Substitutions in an antibody Fv modelled against a DsrE/DsrF-like protein

Target, a DsrE/DsrF-like family protein from the Terrabacteria group: MAKIAFWITAGPDQPLKALSGLRLAQRLRTTRDQKDVQVYLFGPGVGLTTDSNPQIQEVLKDLREAAVPVHACPANVKQLGLDEAAVLATGVALRPAGEVLLELVDQGYQVVGV

Starting Fv: VH: QVQLQESGPGLVKPSETLSLTCTVSGGSIGSLSYIWGWIRQPPGKGLEWIGSIFAKGFAFYNPSLKSRVTISVDTSKNQFSLKMNSMTAADTAVYYCARKSYAKIDEEEGTVVWYFAYWGQGTLVTVSS VL: QSALTQPPSVSGAPGQRVAISCTGSSAKIRASDYIHWYQQLPRTAPKLLIYGNSNRASGVPDRFSGSQSGTSASLVITGLQPEDEADYFCQSYNQNNFLSVFGTGTKVTVL

Predicted starting complex, target first:
Amino acid sequence: MAKIAFWITAGPDQPLKALSGLRLAQRLRTTRDQKDVQVYLFGPGVGLTTDSNPQIQEVLKDLREAAVPVHACPANVKQLGLDEAAVLATGVALRPAGEVLLELVDQGYQVVGV
Amino acid sequence: QVQLQESGPGLVKPSETLSLTCTVSGGSIGSLSYIWGWIRQPPGKGLEWIGSIFAKGFAFYNPSLKSRVTISVDTSKNQFSLKMNSMTAADTAVYYCARKSYAKIDEEEGTVVWYFAYWGQGTLVTVSS
Amino acid sequence: QSALTQPPSVSGAPGQRVAISCTGSSAKIRASDYIHWYQQLPRTAPKLLIYGNSNRASGVPDRFSGSQSGTSASLVITGLQPEDEADYFCQSYNQNNFLSVFGTGTKVTVL
């Protein structure tokens, strides 16, 4: 069984790039039956959480329904000027990037940058 | 001051469905700052988390109960509800509704945790023929 | 469902120190988990005491403290008071999947 983490830096200004990474993560879990799939939103990628693009919101919903963990960087929430309550209300956990990256490496995840 | 009040039947027959409602006053269930949950406690025993729901309708459930539990939000009535199918005697318990709040536990790193800050008074549900 | 194991009861005289352990079977307390503690007085709903391993909730006296190490967490009450007689529950919260697990509960008796 593969352990794959998607490190998403593409923001709402690169919607095809972001959607491609997020849909691949969802399909690995649902179509390829990989149980150890995670998503981490970093930098501009944190902006996806509250973006109005319905395709982005749909894939984030599908990830939640597939039980794929989605985390976001709290420092980037602040840097992007996002409403913290609005970000949390989308069902993402706020965890520091350094903590998550080291945890993923320690657990044997392959980290894929998008 | 937020207050939560459970309502529903105190007696349910085996194999039937439990339906409980939590009415929220002194606050809005539509607030993005909070998560709403159901917890139960069999008489003389410990607490068991049933599930939680975000204001936007995304729910998370205890895996041991997930197949028979549904939690929903009705923002127009300022309520959230629990349905639990296929009740048995083992489901006899006091059922609590509660509101989760979050806090930053590290201001520099920004780590956030969620906890059950406000609880209803609880309602006893007995499963008996 | 898995539960966190707590001793069924602990006791102490007024002014003494008591400690309540909270232990996961098969690594239920992970590095990504945070431990909360709740006090439940007789015939009442639980009340938050400690969140995020060691942070006291508003209005909680400093004689209550929490800590976490490895697969175990601890609630310590120093200067035990008669009003501390209650049931105490730990709760783990998993940041990765939002799952919550409560402990089995501990009755504190003040002698």

Numbering is sequential along each chain. Binder residues are marked HC (heavy chain) or LC (light chain), and unmarked residues belong to the target. All structures and effects described here are computed predictions, untested by experiment.

The site includes a helical stretch carrying E84, A85, L88 and A89, the following loop at G91, and a strand running from A93 to R95. Initially, HC L32 and HC F54 meet A89, while HC Y102, HC V112 and HC W114 gather around L88. HC K104 forms a salt bridge with E84, and LC N96 hydrogen-bonds to H71 and R95.

1. For the variant with HC F54→Y and LC Q95→R, predicted binding deteriorates sharply relative to the starting design. Originally, HC F54 lies against A89 and G91, and LC Q95 against R95. The variant has no reliable pose. A hydroxyl on a nonpolar patch and an arginine beside R95 are both plausible liabilities, but their effects cannot be separated.

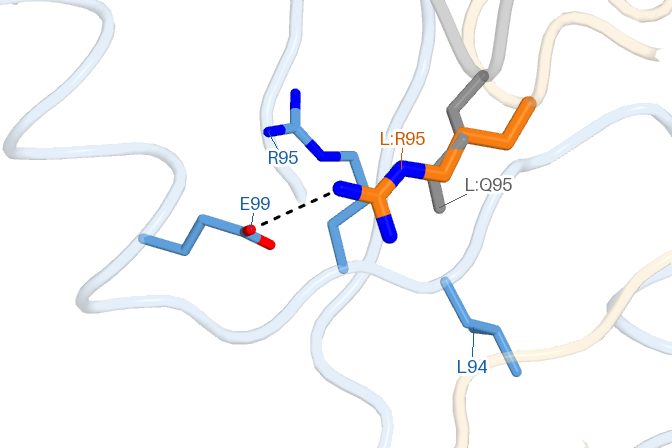
LC Q95→R near target L94, R95 and E99, with the old side chain gray, the new one orange and target residues blue. The close-ups each come from a single predicted structure, whose polar contacts are dashed; the text follows the consensus of the predictions, so the two can differ.

2. Were the binder to take on HC F54→Y, HC Y102→S, HC T111→F and HC W114→Q, the expected result would be a large loss of binding. No dependable placement emerges. The substitutions remove two aromatic rings from L88, which may leave that leucine poorly covered, and add bulk where HC T111 only grazes L94, P96 and E99.

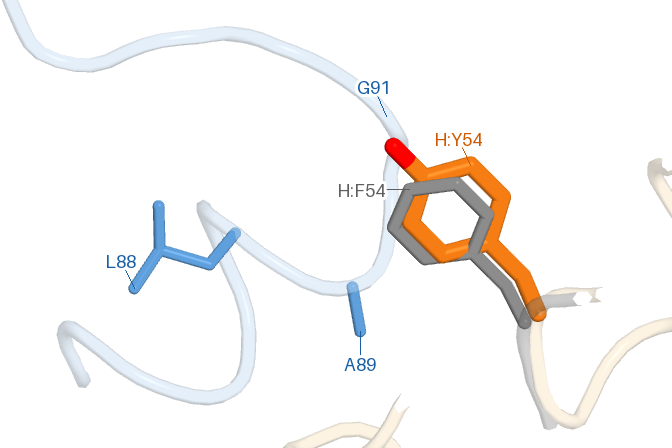
HC F54→Y, laid onto the earlier design's pose, with target L88, A89 and G91.

3. Our calculations indicate that HC W114→I strongly disfavors complex formation. The tryptophan in CDR-H3 rests against L88, and with isoleucine the complex cannot be modelled with confidence. Hydrophobicity alone therefore seems insufficient: the broad indole may be needed to cover L88 or to support the loop. The starting design remains the reference.

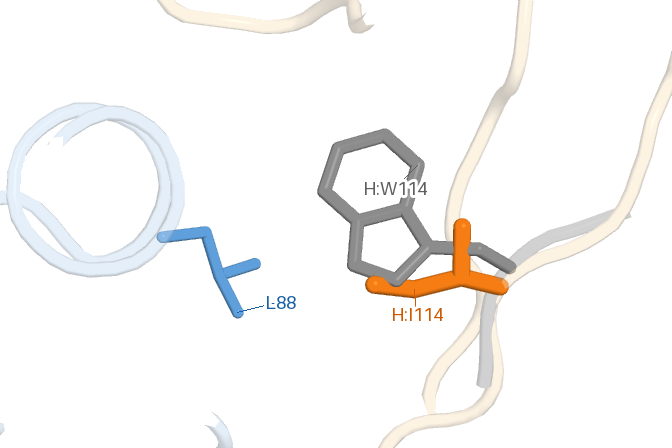
HC W114→I beside target L88.

4. Within the binder, the combination of HC F54→L, HC F58→I, LC N96→S and LC N97→F increases predicted affinity. In CDR-H2, HC L54 makes lighter contact than the phenylalanine did, and HC I58 meets K61 and T90 where HC F58 met R64. HC F60 and LC F98 now contact R64. In CDR-L3, LC S96 keeps the hydrogen bonds to H71 and R95, and LC F97 reaches P69, whereas the asparagine had no stable partner. An aromatic ring suits proline's nonpolar surface, although no single substitution can be credited. All four are carried forward.

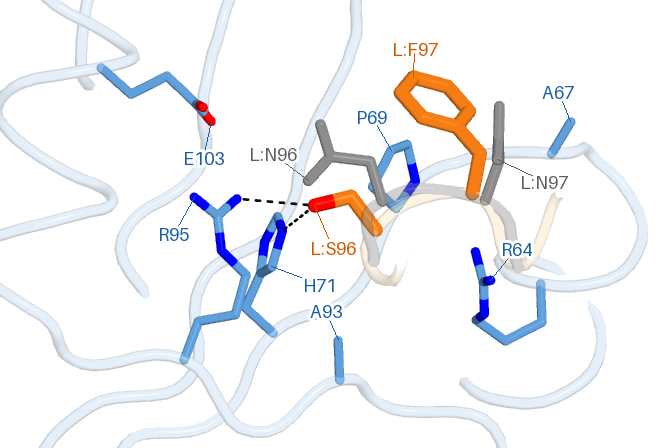
LC N96→S and LC N97→F with target R64, A67, P69, H71, A93, R95 and E103.

5. With HC L32→F, HC F60→Q, HC E109→W and HC W114→T, predicted binding falls far below that of the best design so far. The original residues contact A86 and A89, R64, P96 and L88, respectively, and the variant yields no trustworthy pose. Removing the charge of HC E109 from near E99 might have helped, but variant 3 suggests that losing HC W114 could suffice for the decline.

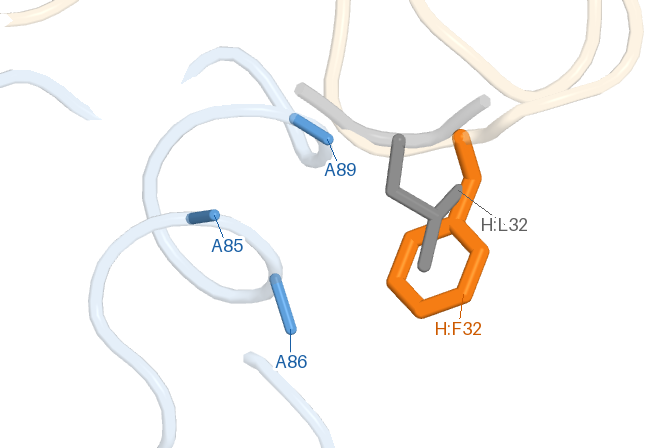
HC L32→F with target A85, A86 and A89.

6. Taken alone, HC L32→D is predicted to make binding much weaker than in the best design so far. The CDR-H1 leucine lies against A86 and A89, whereas the aspartate only brushes A89. HC S33 gains contact with A85 and HC I58 with R64, but LC S96 loses its packing against H71, and LC F98 leaves R64. A carboxylate is probably ill suited to this alanine-rich surface, which offers nothing to replace its water shell.

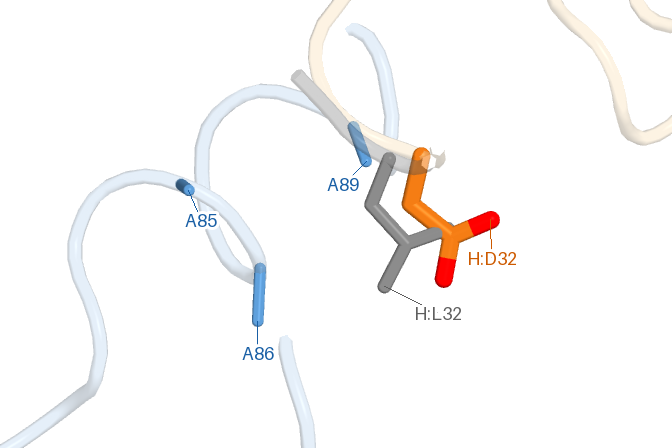
HC L32→D with target A85, A86 and A89.

7. For the variant with HC L32→R, HC S33→T, HC L54→Y and HC K104→L, modelled binding deteriorates greatly. Its position on the target is unresolved. It brings a charge to the alanine patch, alters glancing contacts with the same helix, and removes the lysine that pairs with E84. Any of these could contribute.

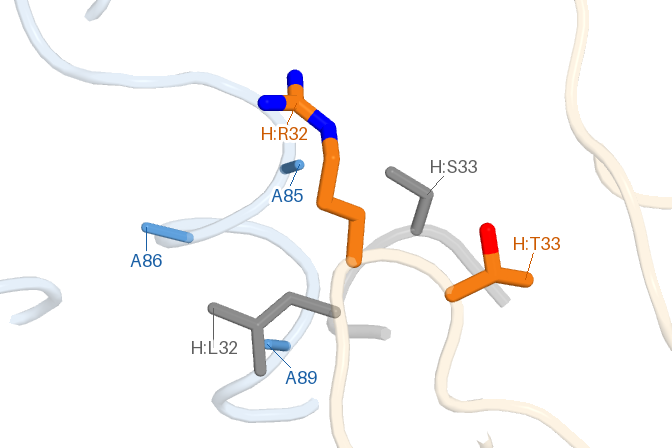
HC L32→R and HC S33→T, laid onto the earlier design's pose, with target A85, A86 and A89.

8. Were the binder to take on HC S101→D, the predicted result would be an improvement in binding. Neither side chain at this CDR-H3 position makes lasting contact with the target, so the contacts do not explain the gain. An effect on loop shape or overall charge is possible. The substitution is retained.

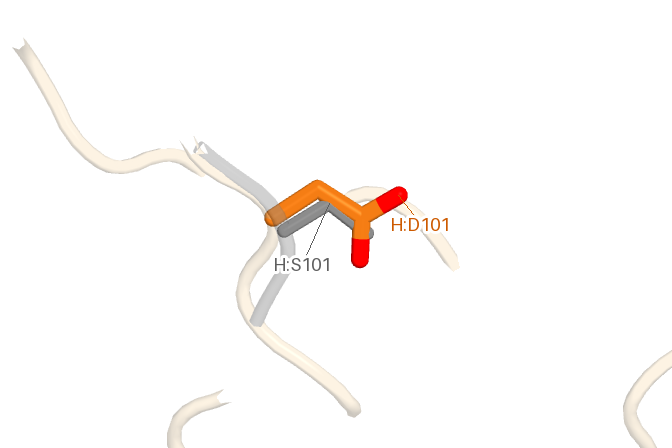
HC S101→D, with no target residue close enough to be drawn.

9. Our calculations indicate that HC L54→F, HC I58→F, HC Y102→S and LC S32→D together strongly disfavor complex formation. HC F54 regains A89 and G91, and HC F58 trades K61 for R64, A89, T90 and G91. However, HC S102 gives up the tyrosine's contact with L88, and LC S96 loses its packing against H71. LC S32 had hydrogen-bonded to E103, where the aspartate now brings a like charge. These costs apparently outweigh any benefit from the restored rings.

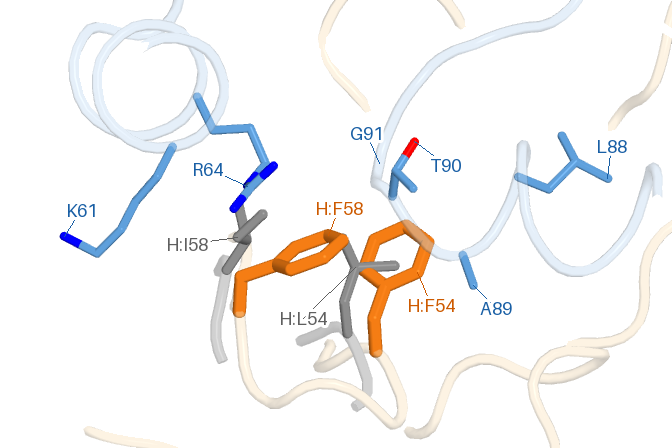
HC I58→F and HC L54→F with target K61, R64, L88, A89, T90 and G91.

10. Within the binder, pairing HC S33→V with HC K100→E increases modelled affinity. The serine only skims A85, whereas the valine nestles against A85, L88 and A89, a good match for a small nonpolar side chain. HC K56 gains A89 and HC I58 gains R64, while HC L32 withdraws from A86 and A89. HC position 100 makes no persistent contact before or after. The valine is the more visible explanation, but it is not tested alone, and both substitutions are carried forward.

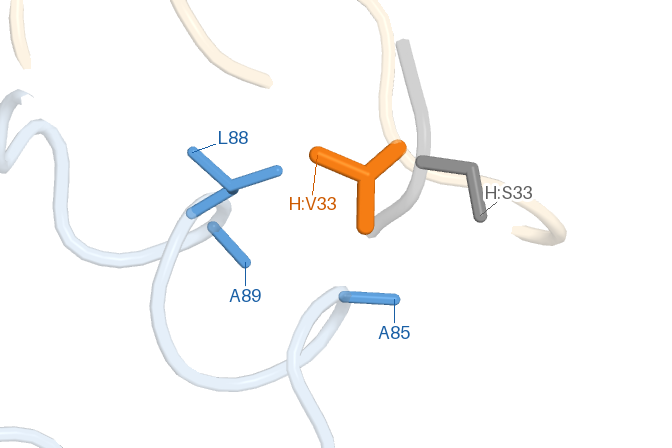
HC S33→V with target A85, L88 and A89.

11. With LC S96→R, predicted binding deteriorates steeply versus the best design so far. The serine hydrogen-bonds to H71 and R95. The arginine reaches Q38 and P69, bonds to Q107 and keeps a backbone hydrogen bond with H71, but loses R95. Elsewhere, HC I58 leaves K61 and R64, and the backbone hydrogen bond between HC V112 and L94 disappears. A long cation beside R95 may shift the whole Fv.

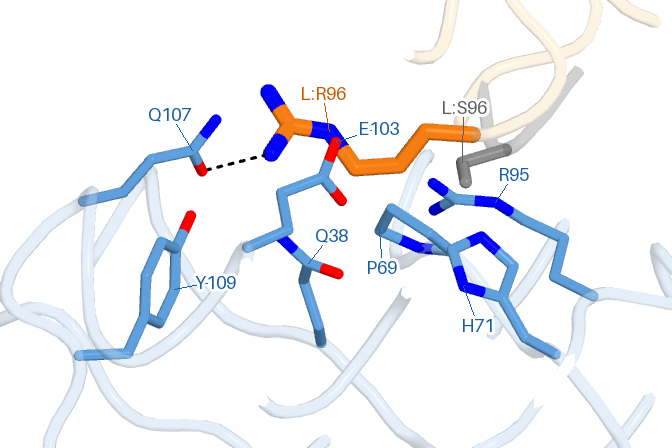
LC S96→R with target Q38, P69, H71, R95, E103, Q107 and Y109.

12. Taken alone, the HC Y102→S variant is predicted to bind less tightly than the best design so far. The tyrosine lies against L88, which the serine does not steadily reach. HC V33 also loses A85, L88 and A89, although HC L32 returns to A89. The ring thus seems both to cover L88 and to help seat CDR-H1. This loss is milder than those of variants 2 and 9, suggesting that their other substitutions also matter.

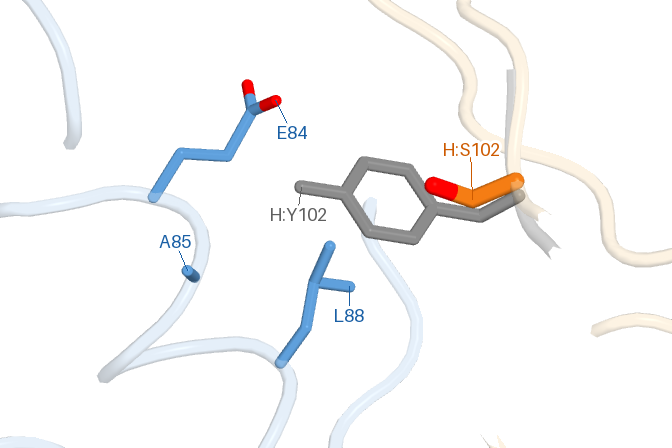
HC Y102→S with target E84, A85 and L88.

13. For the variant with HC F60→E and LC F97→I, binding is expected to deteriorate severely. The two phenylalanines lie against R64 and P69, respectively, and without them no credible pose is found. Glutamate could in principle pair with R64, but flat rings may serve this edge of the site better. The individual contributions are unknown.

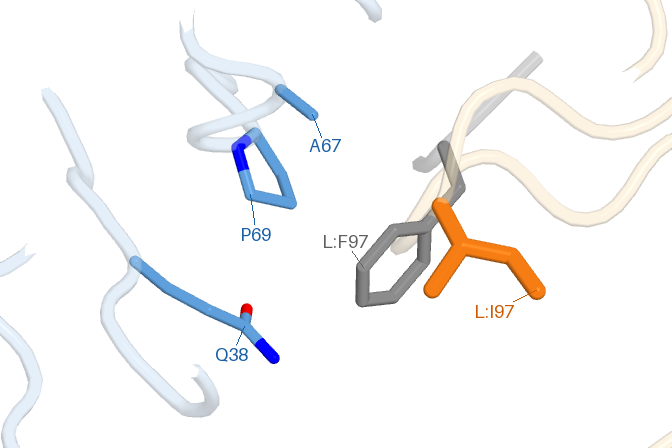
LC F97→I with target Q38, A67 and P69.

14. Were the binder to take on HC G110→T and LC S96→D, the expected result would be a large loss of binding. HC T110 presses on P74, which the glycine only grazed. LC D96 keeps the hydrogen bond to H71, touches P69 and forms a salt bridge with R95, but also sits near the like charge of E103. HC Y102 gains a hydrogen bond to E84 and HC L32 regains A89, while HC V33 loses its hold on the helix. Repulsion from E103 or reduced loop flexibility may offset the new contacts.

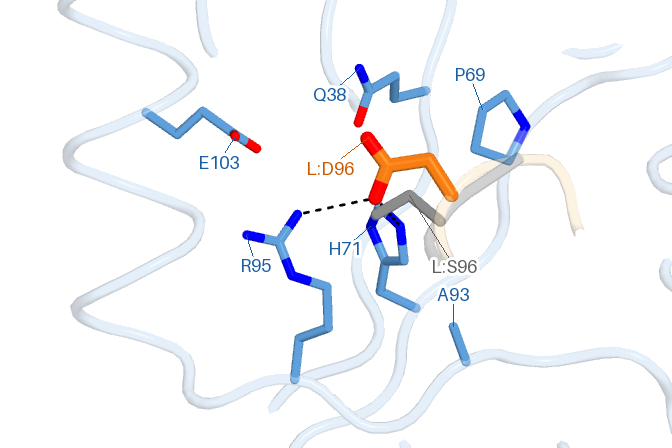
LC S96→D with target Q38, P69, H71, A93, R95 and E103.

Variant 10 is the best design overall, with a confidently modelled interface and predicted binding far better than at the start. It carries HC S33→V, HC F54→L, HC F58→I, HC K100→E, HC S101→D, LC N96→S and LC N97→F.

Final Fv: VH: QVQLQESGPGLVKPSETLSLTCTVSGGSIGSLVYIWGWIRQPPGKGLEWIGSILAKGIAFYNPSLKSRVTISVDTSKNQFSLKMNSMTAADTAVYYCAREDYAKIDEEEGTVVWYFAYWGQGTLVTVSS VL: QSALTQPPSVSGAPGQRVAISCTGSSAKIRASDYIHWYQQLPRTAPKLLIYGNSNRASGVPDRFSGSQSGTSASLVITGLQPEDEADYFCQSYNQSFFLSVFGTGTKVTVL

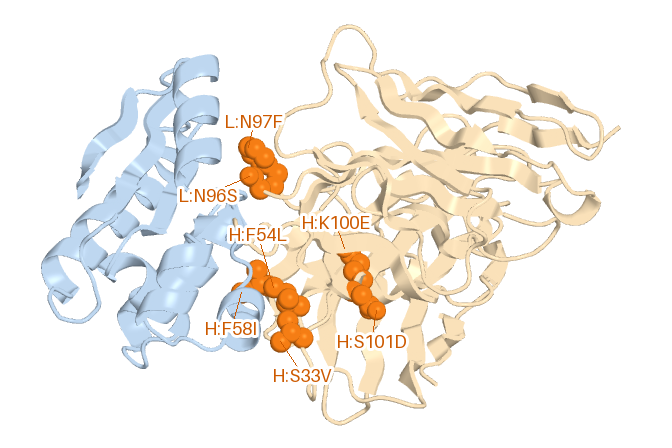
The final complex, with the target pale blue, the binder pale orange and side chains that differ from the start as orange spheres.

The predictions favor nonpolar cover for the helix around L88: aromatic rings at HC W114 and HC Y102, supported by HC V33 and HC V112, whose backbone also bonds to L94. The favored design extends this cover with HC L54 on A89, HC I58 on K61, R64 and T90, HC F60 on R64, LC F97 on P69 and LC F98 along G91 to A93, although these are not tested singly. Its polar contacts are HC K104 with E84, the backbone of LC S32 with E103, and a small, neutral LC S96 with H71 and R95. Aspartate is favored at HC 101, away from direct contact.

The predictions argue against shrinking the rings around L88, placing aspartate at HC 32 or placing arginine at LC 96. Aspartate near E103 and tyrosine at HC 54 are also suspect, though they appear only alongside other substitutions. A new salt bridge or hydrogen bond is not enough to improve predicted binding when established contacts are lost elsewhere.